# Substitutions in an antibody Fv modelled against a Eubacteriales N-acetyltransferase

Target N-acetyltransferase (possibly a single domain of the protein): MEKIQVRPSVLADCQQFYQWEQTPEVTKFFSIPDGQTYEEVVRDFVLNDADLEKEQYTITDAEGQLLGRIYLNGISRKLDSLEVYRIYIGDPTLRGKGYGRQALQWVLDRAFKEDTFHRVYLDYYTGNEPARRLYESMGFQHEGCARGACKKMGQYHDVHVMAILREDYCGLQKKIGLENELI

Starting Fv: VH: EVQLVESGGGLVKPGGSLRLSCAASGFTLIDYGINWVRQAPGKGLEWVGRIGGKKSGFPTDYAAPVKGRFTISRDDSKNTLYLQMNSLKSEDTAVYYCTTYMYDSKSGIYESYWGQGTLVTVSS VL: QSVLTQPPSVSGAPGQRVTISCTGSSSDKGGLAVVYWYQQLPGTAPKLIIYGNSDRASGVPDRFSASKSGPSASLAITGLQAEDEADYYCQSYDLSGNLNEVFGTGTKVTVL

This is the structural model for those sequences.
């Protein structure tokens, strides 16, 4: 499994974000406006870049080829928390190969290893079983279900909230360290 | 109170160099992208370049007329931005401003902050 | 380098409405990205009045409004007052290139 790299997004990435965020495979799981134009993608990027409660990242391979996006929201130093607002691999043919796990692991390391956050949370729509299984396998715990909280393509969807705390992350890292010592 | 103060302007001969400073107060410079904008006497605003903040990885971009001659840098320990101007031309004569945008998530309003500018005159 | 074209001047009597256009250079698929508007009173630094195409900055009265459609943007000032006499600039990003920032040519508003 190839290693990903993650870097801060730049304005030039917006063309690729626009292309990915026009496809149903990306849009069906996120609050992306129907009929979004390239101009609107650029507008949102520029405004979000000036907002300290948001962070925008681009996932690449070792050669710098764009693979996906990480968009963090609700970054709060008062609550020591952040939300994973968007996290995806743009090309459907690359999904299921562990890139999504690497991307989410990068977020947890950024929040808990590289910084002093206490809580990382996210949501997903009912029926997104691959996302639910990934999040559970990484230590996220279910916190509730907001019934009918999302409207997408004229249909209402339930939204599940999950979170992981610093102590959950540290417990997992300690377990990995013990396993390495036994080798 | 957010403030930006430019300094280091003055008279310089063509081909010379000058370094402008933009001192920030009332906010933490490392978090924000900063633009340089200039205005020739009696003329309009012209974008010179930008440097992004920490969350953007400090990218720099420059307008074509100054690319290769001007360099934006930052010293975040002094909360100060610099514009190094080399190979100056008479066309570079202008008031130079530093400016930034800030989003206040509580009010939902963006603000821009500008210094009062520093005059650079390139003349023999 | 890309240029945003504005009329050099507009004028109106007190209480009237004036509009200022801002038009990008033509390109194959060019539109304006996000548009900002600045007011510059004589001898002062520019002040942001509109961000995000149409949103007013803090303290800007609702007689200032703006819109964007395709390659064009417009600032309107209704109820024109003597204090509105200033230079006005639009600003956006060059969608046909490296997304460099670009200012409009500027418009002097004169209150008769």
């Amino acid at each position: 499994m190839e290693k990903i790299q993650v870097r801060p997004s730049v304005l030039a990435d917006c063309q690729q974000f626009y292309q990915w965020e026009q496809t149903p495979e990306v849009t069906k799981f996120f609050s992306i406006p129907d009929g979004q134009t390239y101009e609107e993608v650029v507008r949102d990027f520029v405004l979000n870049d000036a907002d300290l409660e948001k962070e925008q990242y681009t996932i690449t391979d070792a050669e710098g080829q764009l693979l996906g996006r990480i968009y963090l929201n609700g970054i709060s130093r008062k609550l020591d928390s952040l939300e994973v607002y968007r996290i995806y691999i743009g090309d459907p043919t690359l999904r299921g190969k562990g890139y999504g796990r690497q991307a989410l692991q990068w977020v947890l390391d950024r929040a808990f290893k590289e910084d002093t956050f206490h809580r990382v949370y996210l949501d997903y729509y009912t029926g997104n079983e691959p996302a639910r299984r990934l999040y559970e396998s990484m230590g996220f715990q279910h916190e509730g279900c907001a019934r009918g909280a999302c409207k997408k393509m004229g249909q209402y969807h339930d939204v599940h909230v999950m979170a992981i705390l610093r102590e959950d992350y540290c417990g997992l890292q300690k377990k990995i360290g013990l396993e390495n010592e036994l080798i | 109170e957010v403030q930006l103060v430019e300094s280091g302007g003055g008279l310089v001969k063509p081909g010379g160099s000058l370094r402008l400073s933009c001192a920030a107060s009332g906010f933490t410079l490392i978090d924000y992208g900063i633009n340089w904008v200039r205005q020739a006497p009696g003329k309009g605003l012209e974008w010179v370049g930008r440097i992004g903040g920490k969350k953007s990885g400090f990218p720099t971009d420059y307008a074509a007329p100054v690319k290769g001659r001007f360099t934006i840098s930052r010293d975040d320990s002094k909360n100060t931005l610099y514009l190094q101007m080399n190979s100056l031309k008479s066309e570079d004569t202008a008031v130079y401003y530093c400016t930034t945008y800030m989003y206040d998530s509580k009010s939902g309003i963006y603000e821009s902050y500008w210094g009062q500018g520093t005059l650079v005159t390139v003349s023999s | 380098q890309s240029v945003l074209t504005q009329p050099p001047s507009v004028s109106g009597a007190p209480g009237q409405r004036v509009t200022i256009s801002c038009t990008g250079s033509s390109s194959d698929k060019g539109g304006l990205a996000v548009v900002y508007w600045y007011q510059q009173l004589p001898g002062t630094a520019p002040k942001l009045i509109i961000y995000g195409n149409s949103d007013r900055a803090s303290g800007v009265p609702d007689r200032f409004s703006a819109s964007k459609s395709g390659p064009s943007a417009s600032l309107a000032i209704t109820g024109l007052q003597a204090e509105d006499e200033a230079d006005y600039y639009c600003q956006s990003y060059d969608l046909s290139g490296n997304l460099n920032e670009v200012f409009g040519t500027g418009t002097k508003v004169t209150v008769l």

The site centred on a target helix bearing Y38, V42, R43, V46, L47, N48, D49 and A50, together with the following loop, D51 to K54, and nearby L11. In the starting design, VL lay against L11 and the earlier, largely nonpolar part of the helix, while VH covered the helix end and the acidic loop.

All structures and binding outcomes described here were computed, and none was measured. Numbering runs sequentially along each chain and follows no antibody convention. Binder residues are marked VH or VL. Each candidate was made from, and compared with, the incumbent, meaning the best design up to that point.

## 1. VH D31E + VH K55F + VH S56E + VL L99I

VH D31 in CDR-H1 rested against target L52. In CDR-H2, VH K55 hydrogen-bonded to the backbone of target N48, D49, D51 and K54, and VH S56 to target D49. VL L99 in CDR-L3 touched target L11 and V42.

The candidate was a far poorer predicted binder, and the starting design was kept. No reliable complex emerged. Phenylalanine cannot donate lysine's hydrogen bonds, and glutamate at VH 56 would put negative charge beside target D49, but neither explanation was tested alone.

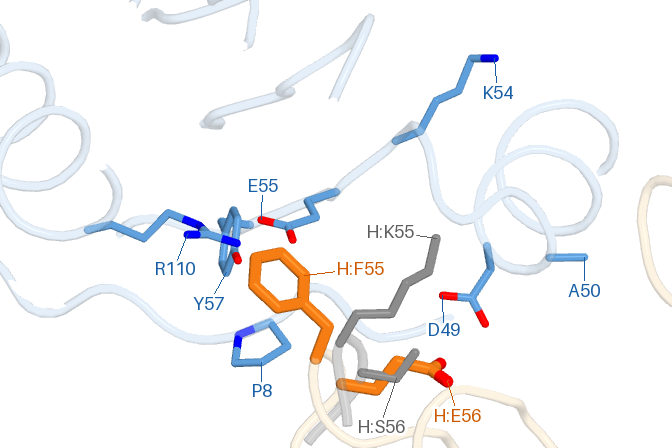
VH K55F + VH S56E superposed on the earlier pose near target D49, K54 and E55, with old side chains gray, new ones orange and target residues blue. Each close-up shows one of several predicted models, with close polar atoms joined by dashes; a bond that most other predictions lack is treated as absent in the text.

## 2. VL Y93L

VL Y93, in CDR-L3, lay against target V46 on the helix.

Leucine was predicted to boost binding, and the candidate became the incumbent. VL L93 still touched target V46, a reasonable partner for an aliphatic side chain. Elsewhere, VH S105 moved its hydrogen bond from target E53 to D51, VH K106 formed a salt bridge with target E53, and VH K55 reached target E55. The benefit may have come from this resettling, since the local contact alone did not explain it.

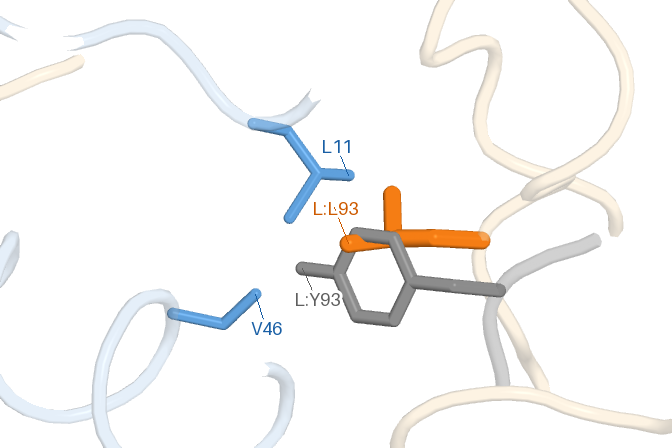
VL Y93L beside target L11 and V46.

## 3. VH S56D

This substitution changed only the CDR-H2 serine that hydrogen-bonded to target D49.

The model returned a large predicted loss and could not place the Fv with confidence. The incumbent stood. Serine can donate a hydrogen bond to a carboxylate, whereas aspartate would probably repel it. The result also suggested that the glutamate at this position had contributed to the loss in candidate 1.

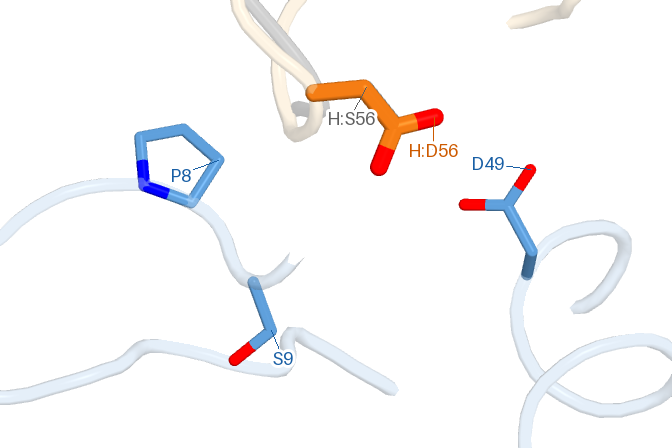
VH S56D superposed on the earlier pose, with target P8, S9 and D49.

## 4. VH K55N + VH Y101I + VH K106R + VL L95V

VH K55 bonded to the target backbone at the helix end and touched target D49 and E55. In CDR-H3, VH Y101 grazed target A50 and VH K106 paired with target E53. VL L95 made only light contact with target Y38 and V42.

By the model, this candidate was much less likely to bind, and it was discarded. Its pose was too uncertain for contacts to be assigned. Asparagine lacks the reach and charge with which lysine can cap exposed carbonyls at a helix end. That was a plausible cause, although the accompanying substitutions could also have been responsible.

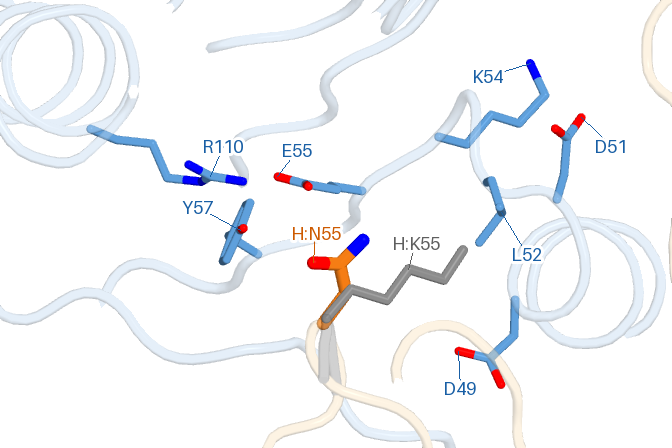
VH K55N superposed on the earlier pose, with target D49, D51, K54 and E55.

## 5. VH S105T

VH S105, in CDR-H3, hydrogen-bonded to target D51 through both its backbone and its side chain.

Threonine was expected to hurt and was not retained. VH T105 leaned on target E53 and made no hydrogen bond to D51. The salt bridge from VH K106 to target E53 also disappeared, as did packing between VH Y103 and target A50. The added methyl group may have nudged the loop out of position without supplying a compensating polar contact.

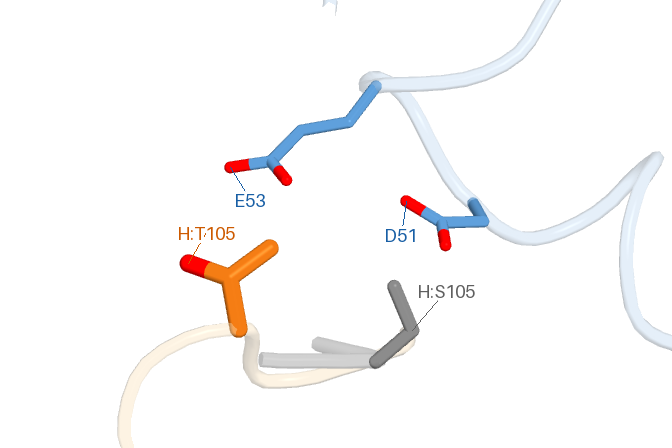
VH S105T near target D51 and E53, with the earlier binder superposed on the new pose.

## 6. VH Y32H

The ring of VH Y32, in CDR-H1, rested on target L52.

Predicted binding was essentially unchanged, so tyrosine stayed. VH H32 made the same contact, suggesting that a smaller ring could cover this leucine and that the tyrosine hydroxyl contributed little.

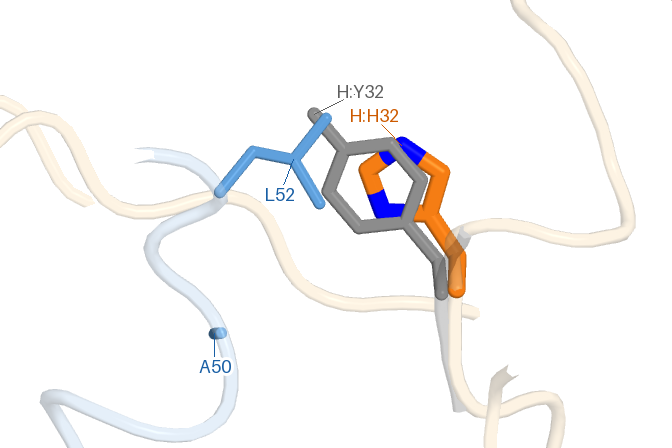
VH Y32H beside target A50 and L52.

## 7. VL D55Y

VL D55, in CDR-L2, formed a salt bridge with R43 on the target helix.

The substitution was predicted to diminish binding sharply and was dropped. VL Y55 found no stable partner on the target. The backbone hydrogen bond from VL G52 to target R43 was lost too, along with the contact between VH K55 and target E55. The aspartate had probably both balanced the arginine's charge and held it in place against CDR-L2, which a neutral ring could not do.

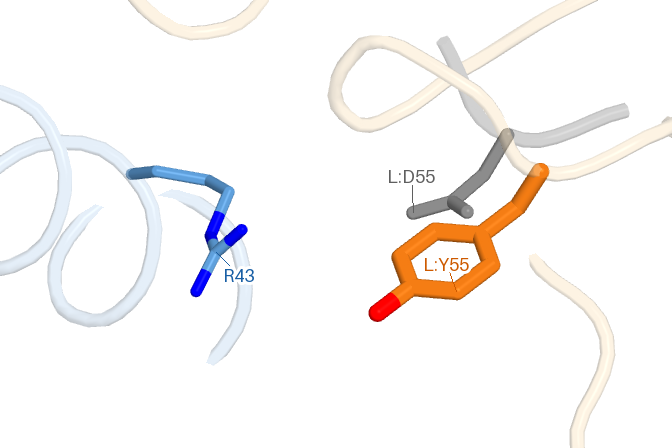
VL D55Y near target R43.

## 8. VL A33P

VL A33, in CDR-L1, had no persistent contact with the target.

The proline variant was a better predicted binder and took over as the incumbent. VL P33 just brushed target V42, while its neighbour VL V34 lost contact with that residue. This small exchange hardly accounted for the result. Proline restricts backbone rotation and may have steadied the loop in a shape suited to the helix.

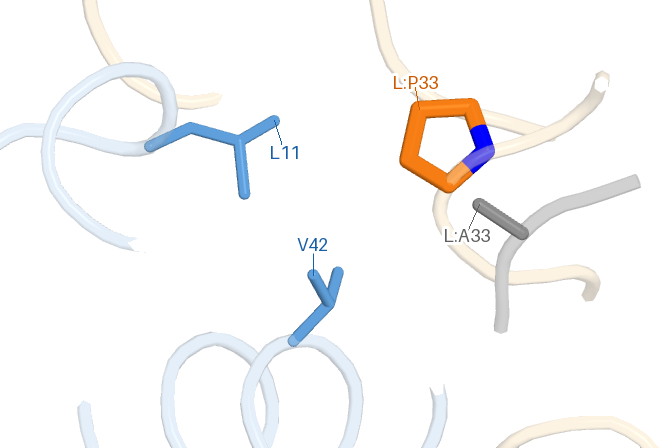
VL A33P with target L11 and V42.

## 9. VH S56D

Aspartate was introduced again, now in the background containing VL P33, where VH S56 only skimmed target P8 and D49.

The candidate was far less likely to bind, by the model, and was set aside. Once more, no dependable pose was found. Because serine was making so little contact, repulsion from target D49 seemed a better explanation than the loss of a hydrogen bond.

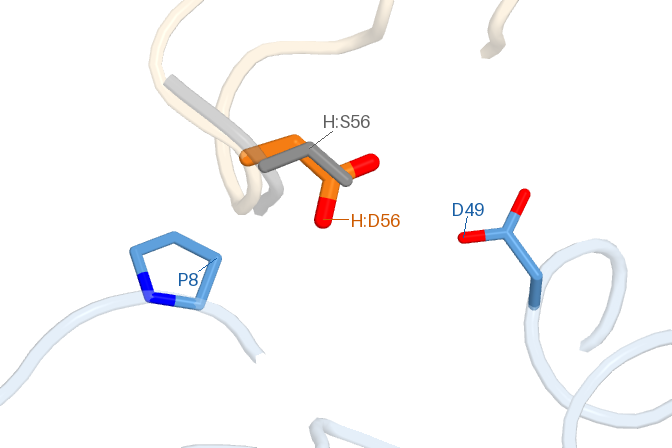
VH S56D superposed on the earlier pose, with target P8 and D49.

## 10. VH Y103L

VH Y103, in CDR-H3, lay across target L47, A50 and D51, and its backbone hydrogen-bonded to the backbone of A50.

A large predicted loss followed, leaving the incumbent in place. The pose shifted, and VH L103 touched only target D51. Also gone were the VH S105 backbone bond to target D51 and the salt bridges from VH R50 to target D49 and from VH K106 to target E53. Branched leucine may have fitted the helix end too poorly to preserve the backbone pairing with target A50.

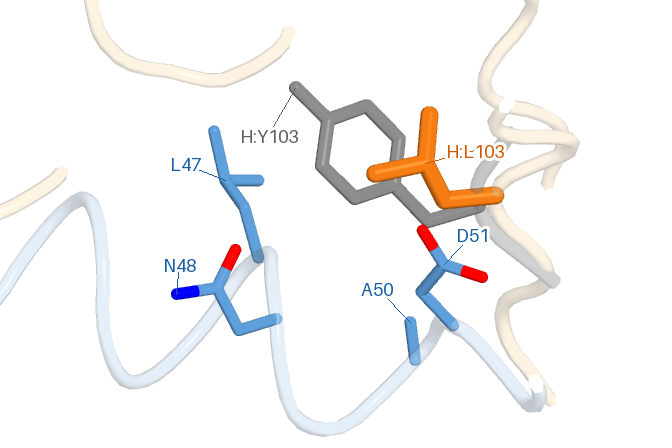
VH Y103L with target L47, N48, A50 and D51.

## 11. VH Y110N

VH Y110, further along CDR-H3, covered target L47.

Asparagine was expected to hurt severely and was not carried forward. The model settled on no clear binding arrangement. A short, polar amide would be a poor cover for a leucine, so the likely cause was the loss of hydrophobic contact.

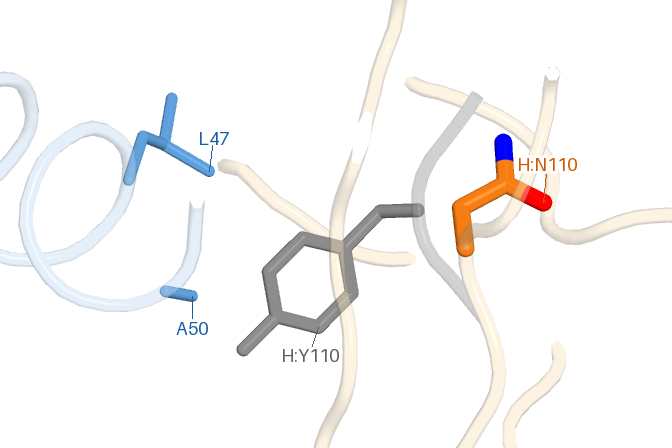
VH Y110N near target L47 and A50.

## 12. VL G52A

VL G52, in CDR-L2, used its backbone to hydrogen-bond to target R43.

The model rated the candidate about level with the incumbent, which was kept. VL A52 touched target R43 and L47, but the hydrogen bond was no longer seen. There was apparently room for a methyl group, whose packing may have offset the missing polar contact.

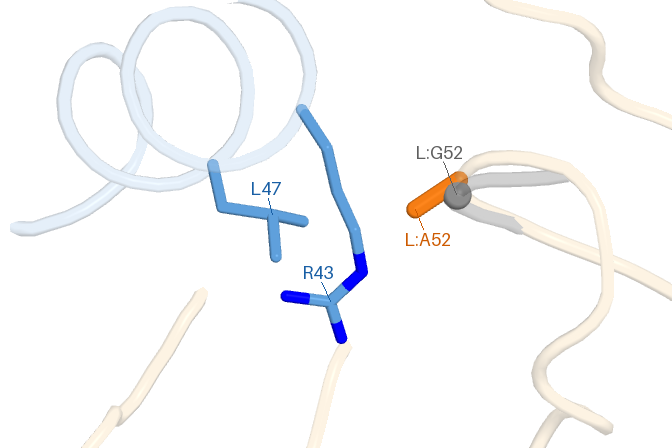
VL G52A beside target R43 and L47.

## 13. VH Y103K

Lysine replaced the tyrosine that spanned target L47, A50 and D51 and paired with the A50 backbone.

Predicted binding neither rose nor fell appreciably, and tyrosine was retained. VH K103 preserved the backbone pairing and formed a salt bridge with target D51, although it came close to the like charge of target K54. VH Y110 gained a hydrogen bond to the backbone of target L47 and a contact with A50. Meanwhile, VH S105 lost its bonds to target D51 and VH K106 its bridge to target E53. These changes seemed to cancel, showing that an aromatic ring was not essential in the model.

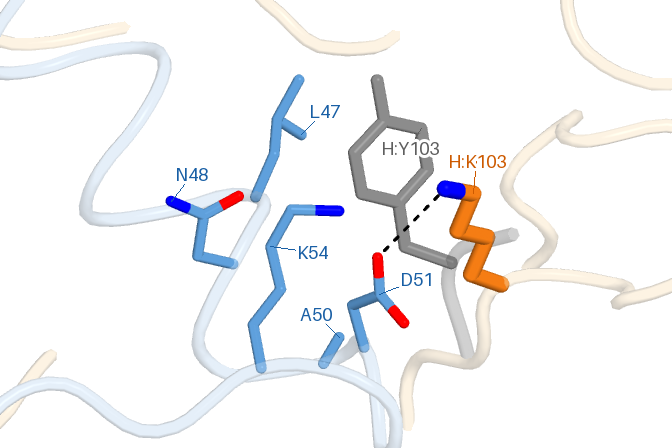
VH Y103K with target L47, A50, D51 and K54.

## 14. VH Y103W

The same tyrosine, lying over target L47, A50 and D51, was exchanged for a larger aromatic residue.

This made a much poorer predicted binder, and the incumbent was unchanged. VH W103 touched target A50 and D51 and hydrogen-bonded to D51, but lacked both the L47 contact and the backbone pairing with A50. Tyrosine and lysine had kept that pairing, whereas leucine and tryptophan had not. Its preservation therefore appeared to matter more than aromaticity or hydrophobicity.

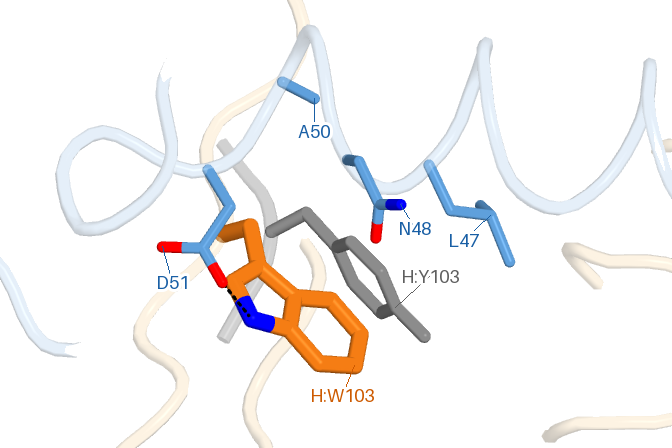
VH Y103W with target L47, N48, A50 and D51.

## 15. VL L99K

In the incumbent's pose, VL L99 of CDR-L3 lay against target D49.

Lysine made no clear difference to predicted binding and was not adopted. VL K99 formed a salt bridge with target D49, but VH R50 lost its own bridge to that residue, and VH K55 lost its bond to the backbone of target N48. The new charge probably just replaced an existing partner for the aspartate.

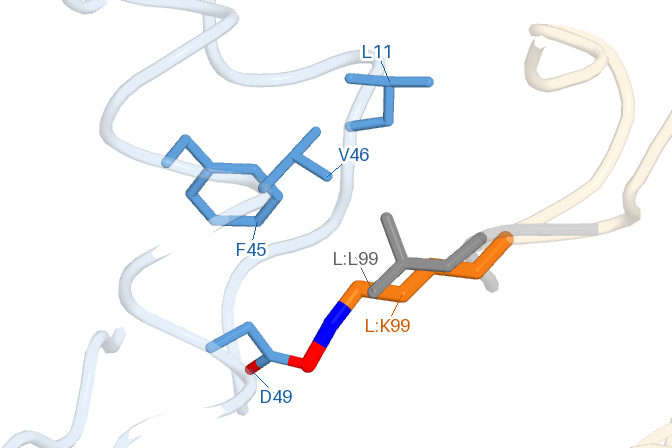
VL L99K with target L11, F45, V46 and D49.

## 16. VH G53A + VH G57L + VH Y110L + VL L93Y

In CDR-H2, VH G53 had no steady target contact and VH G57 grazed target P8. VH Y110 covered target L47. VL L93, here returned to its original tyrosine, touched target L11 and V46.

The combination gave a predicted gain and became the incumbent. VH L57 packed against target P8, while VH A53 still made no lasting contact. VH L110 stayed on target L47, and VL Y93 on target L11 and V46. VL P33 now lay against target Y38, E39 and V42. VH K55 gave up its bond to target N48 and its packing on D49, and VL V34 left target V46.

Added nonpolar contact may have helped, but no single substitution could be credited. Leucine at VH 110, unlike asparagine, preserved a hydrophobic cover for target L47. Whether restoring VL Y93 helped or was merely outweighed remained unresolved.

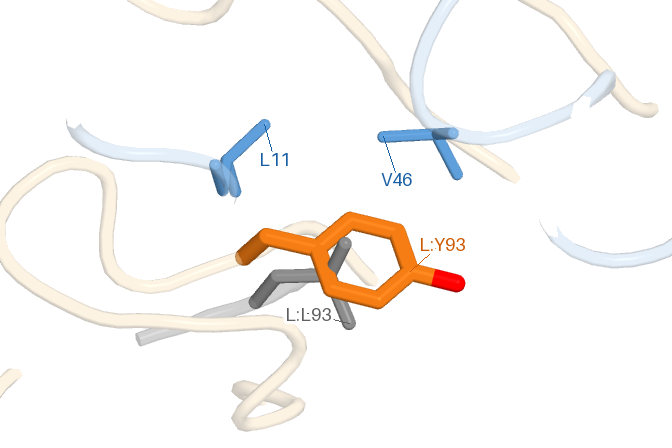
VL L93Y beside target L11 and V46.

## The resulting design

Candidate 16 was the best design overall: VH: EVQLVESGGGLVKPGGSLRLSCAASGFTLIDYGINWVRQAPGKGLEWVGRIGAKKSLFPTDYAAPVKGRFTISRDDSKNTLYLQMNSLKSEDTAVYYCTTYMYDSKSGILESYWGQGTLVTVSS VL: QSVLTQPPSVSGAPGQRVTISCTGSSSDKGGLPVVYWYQQLPGTAPKLIIYGNSDRASGVPDRFSASKSGPSASLAITGLQAEDEADYYCQSYDLSGNLNEVFGTGTKVTVL

It differed from the start by VH G53A + VH G57L + VH Y110L + VL A33P. It was a far better predicted binder than the starting Fv, with a confidently modelled interface.

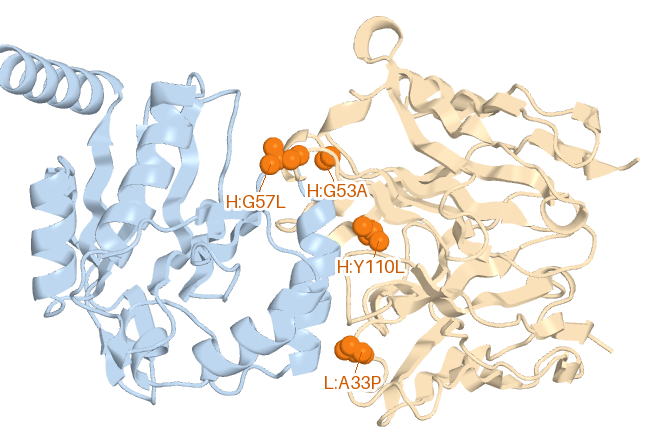
The whole final complex, with the target pale blue, the binder pale orange and side chains that differ from the start as orange spheres.

## What the predictions favored

Along the target helix, the predictions favored hydrophobic cover with an acidic partner for R43. Target L47 accepted tyrosine or, in combination, leucine at VH 110, and target L11 and V46 accepted either residue at VL 93. Proline was preferred to alanine at VL 33, near target V42. Aspartate at VL 55 was strongly preferred to tyrosine opposite target R43. In the final model, VL N53 and framework VL K68 also engaged target E39, and VH L57 covered target P8, though these contributions were not isolated.

At the helix end and acidic loop, the favored designs offered positive charges and hydrogen-bond donors. VH R50 faced target D49, VH K55 bonded to the target backbone, VH S105 met target D51, and VH K106 paired with target E53. VH K55 was only ever replaced alongside other residues, so its importance was inferred. VH 103 needed a side chain compatible with backbone pairing to target A50, namely tyrosine or lysine among those tried.

The predictions argued against an acidic residue at VH 56, a short polar one at VH 110, leucine or tryptophan at VH 103 and, less strongly, threonine at VH 105. New salt bridges brought no predicted advantage when existing polar contacts were lost in exchange.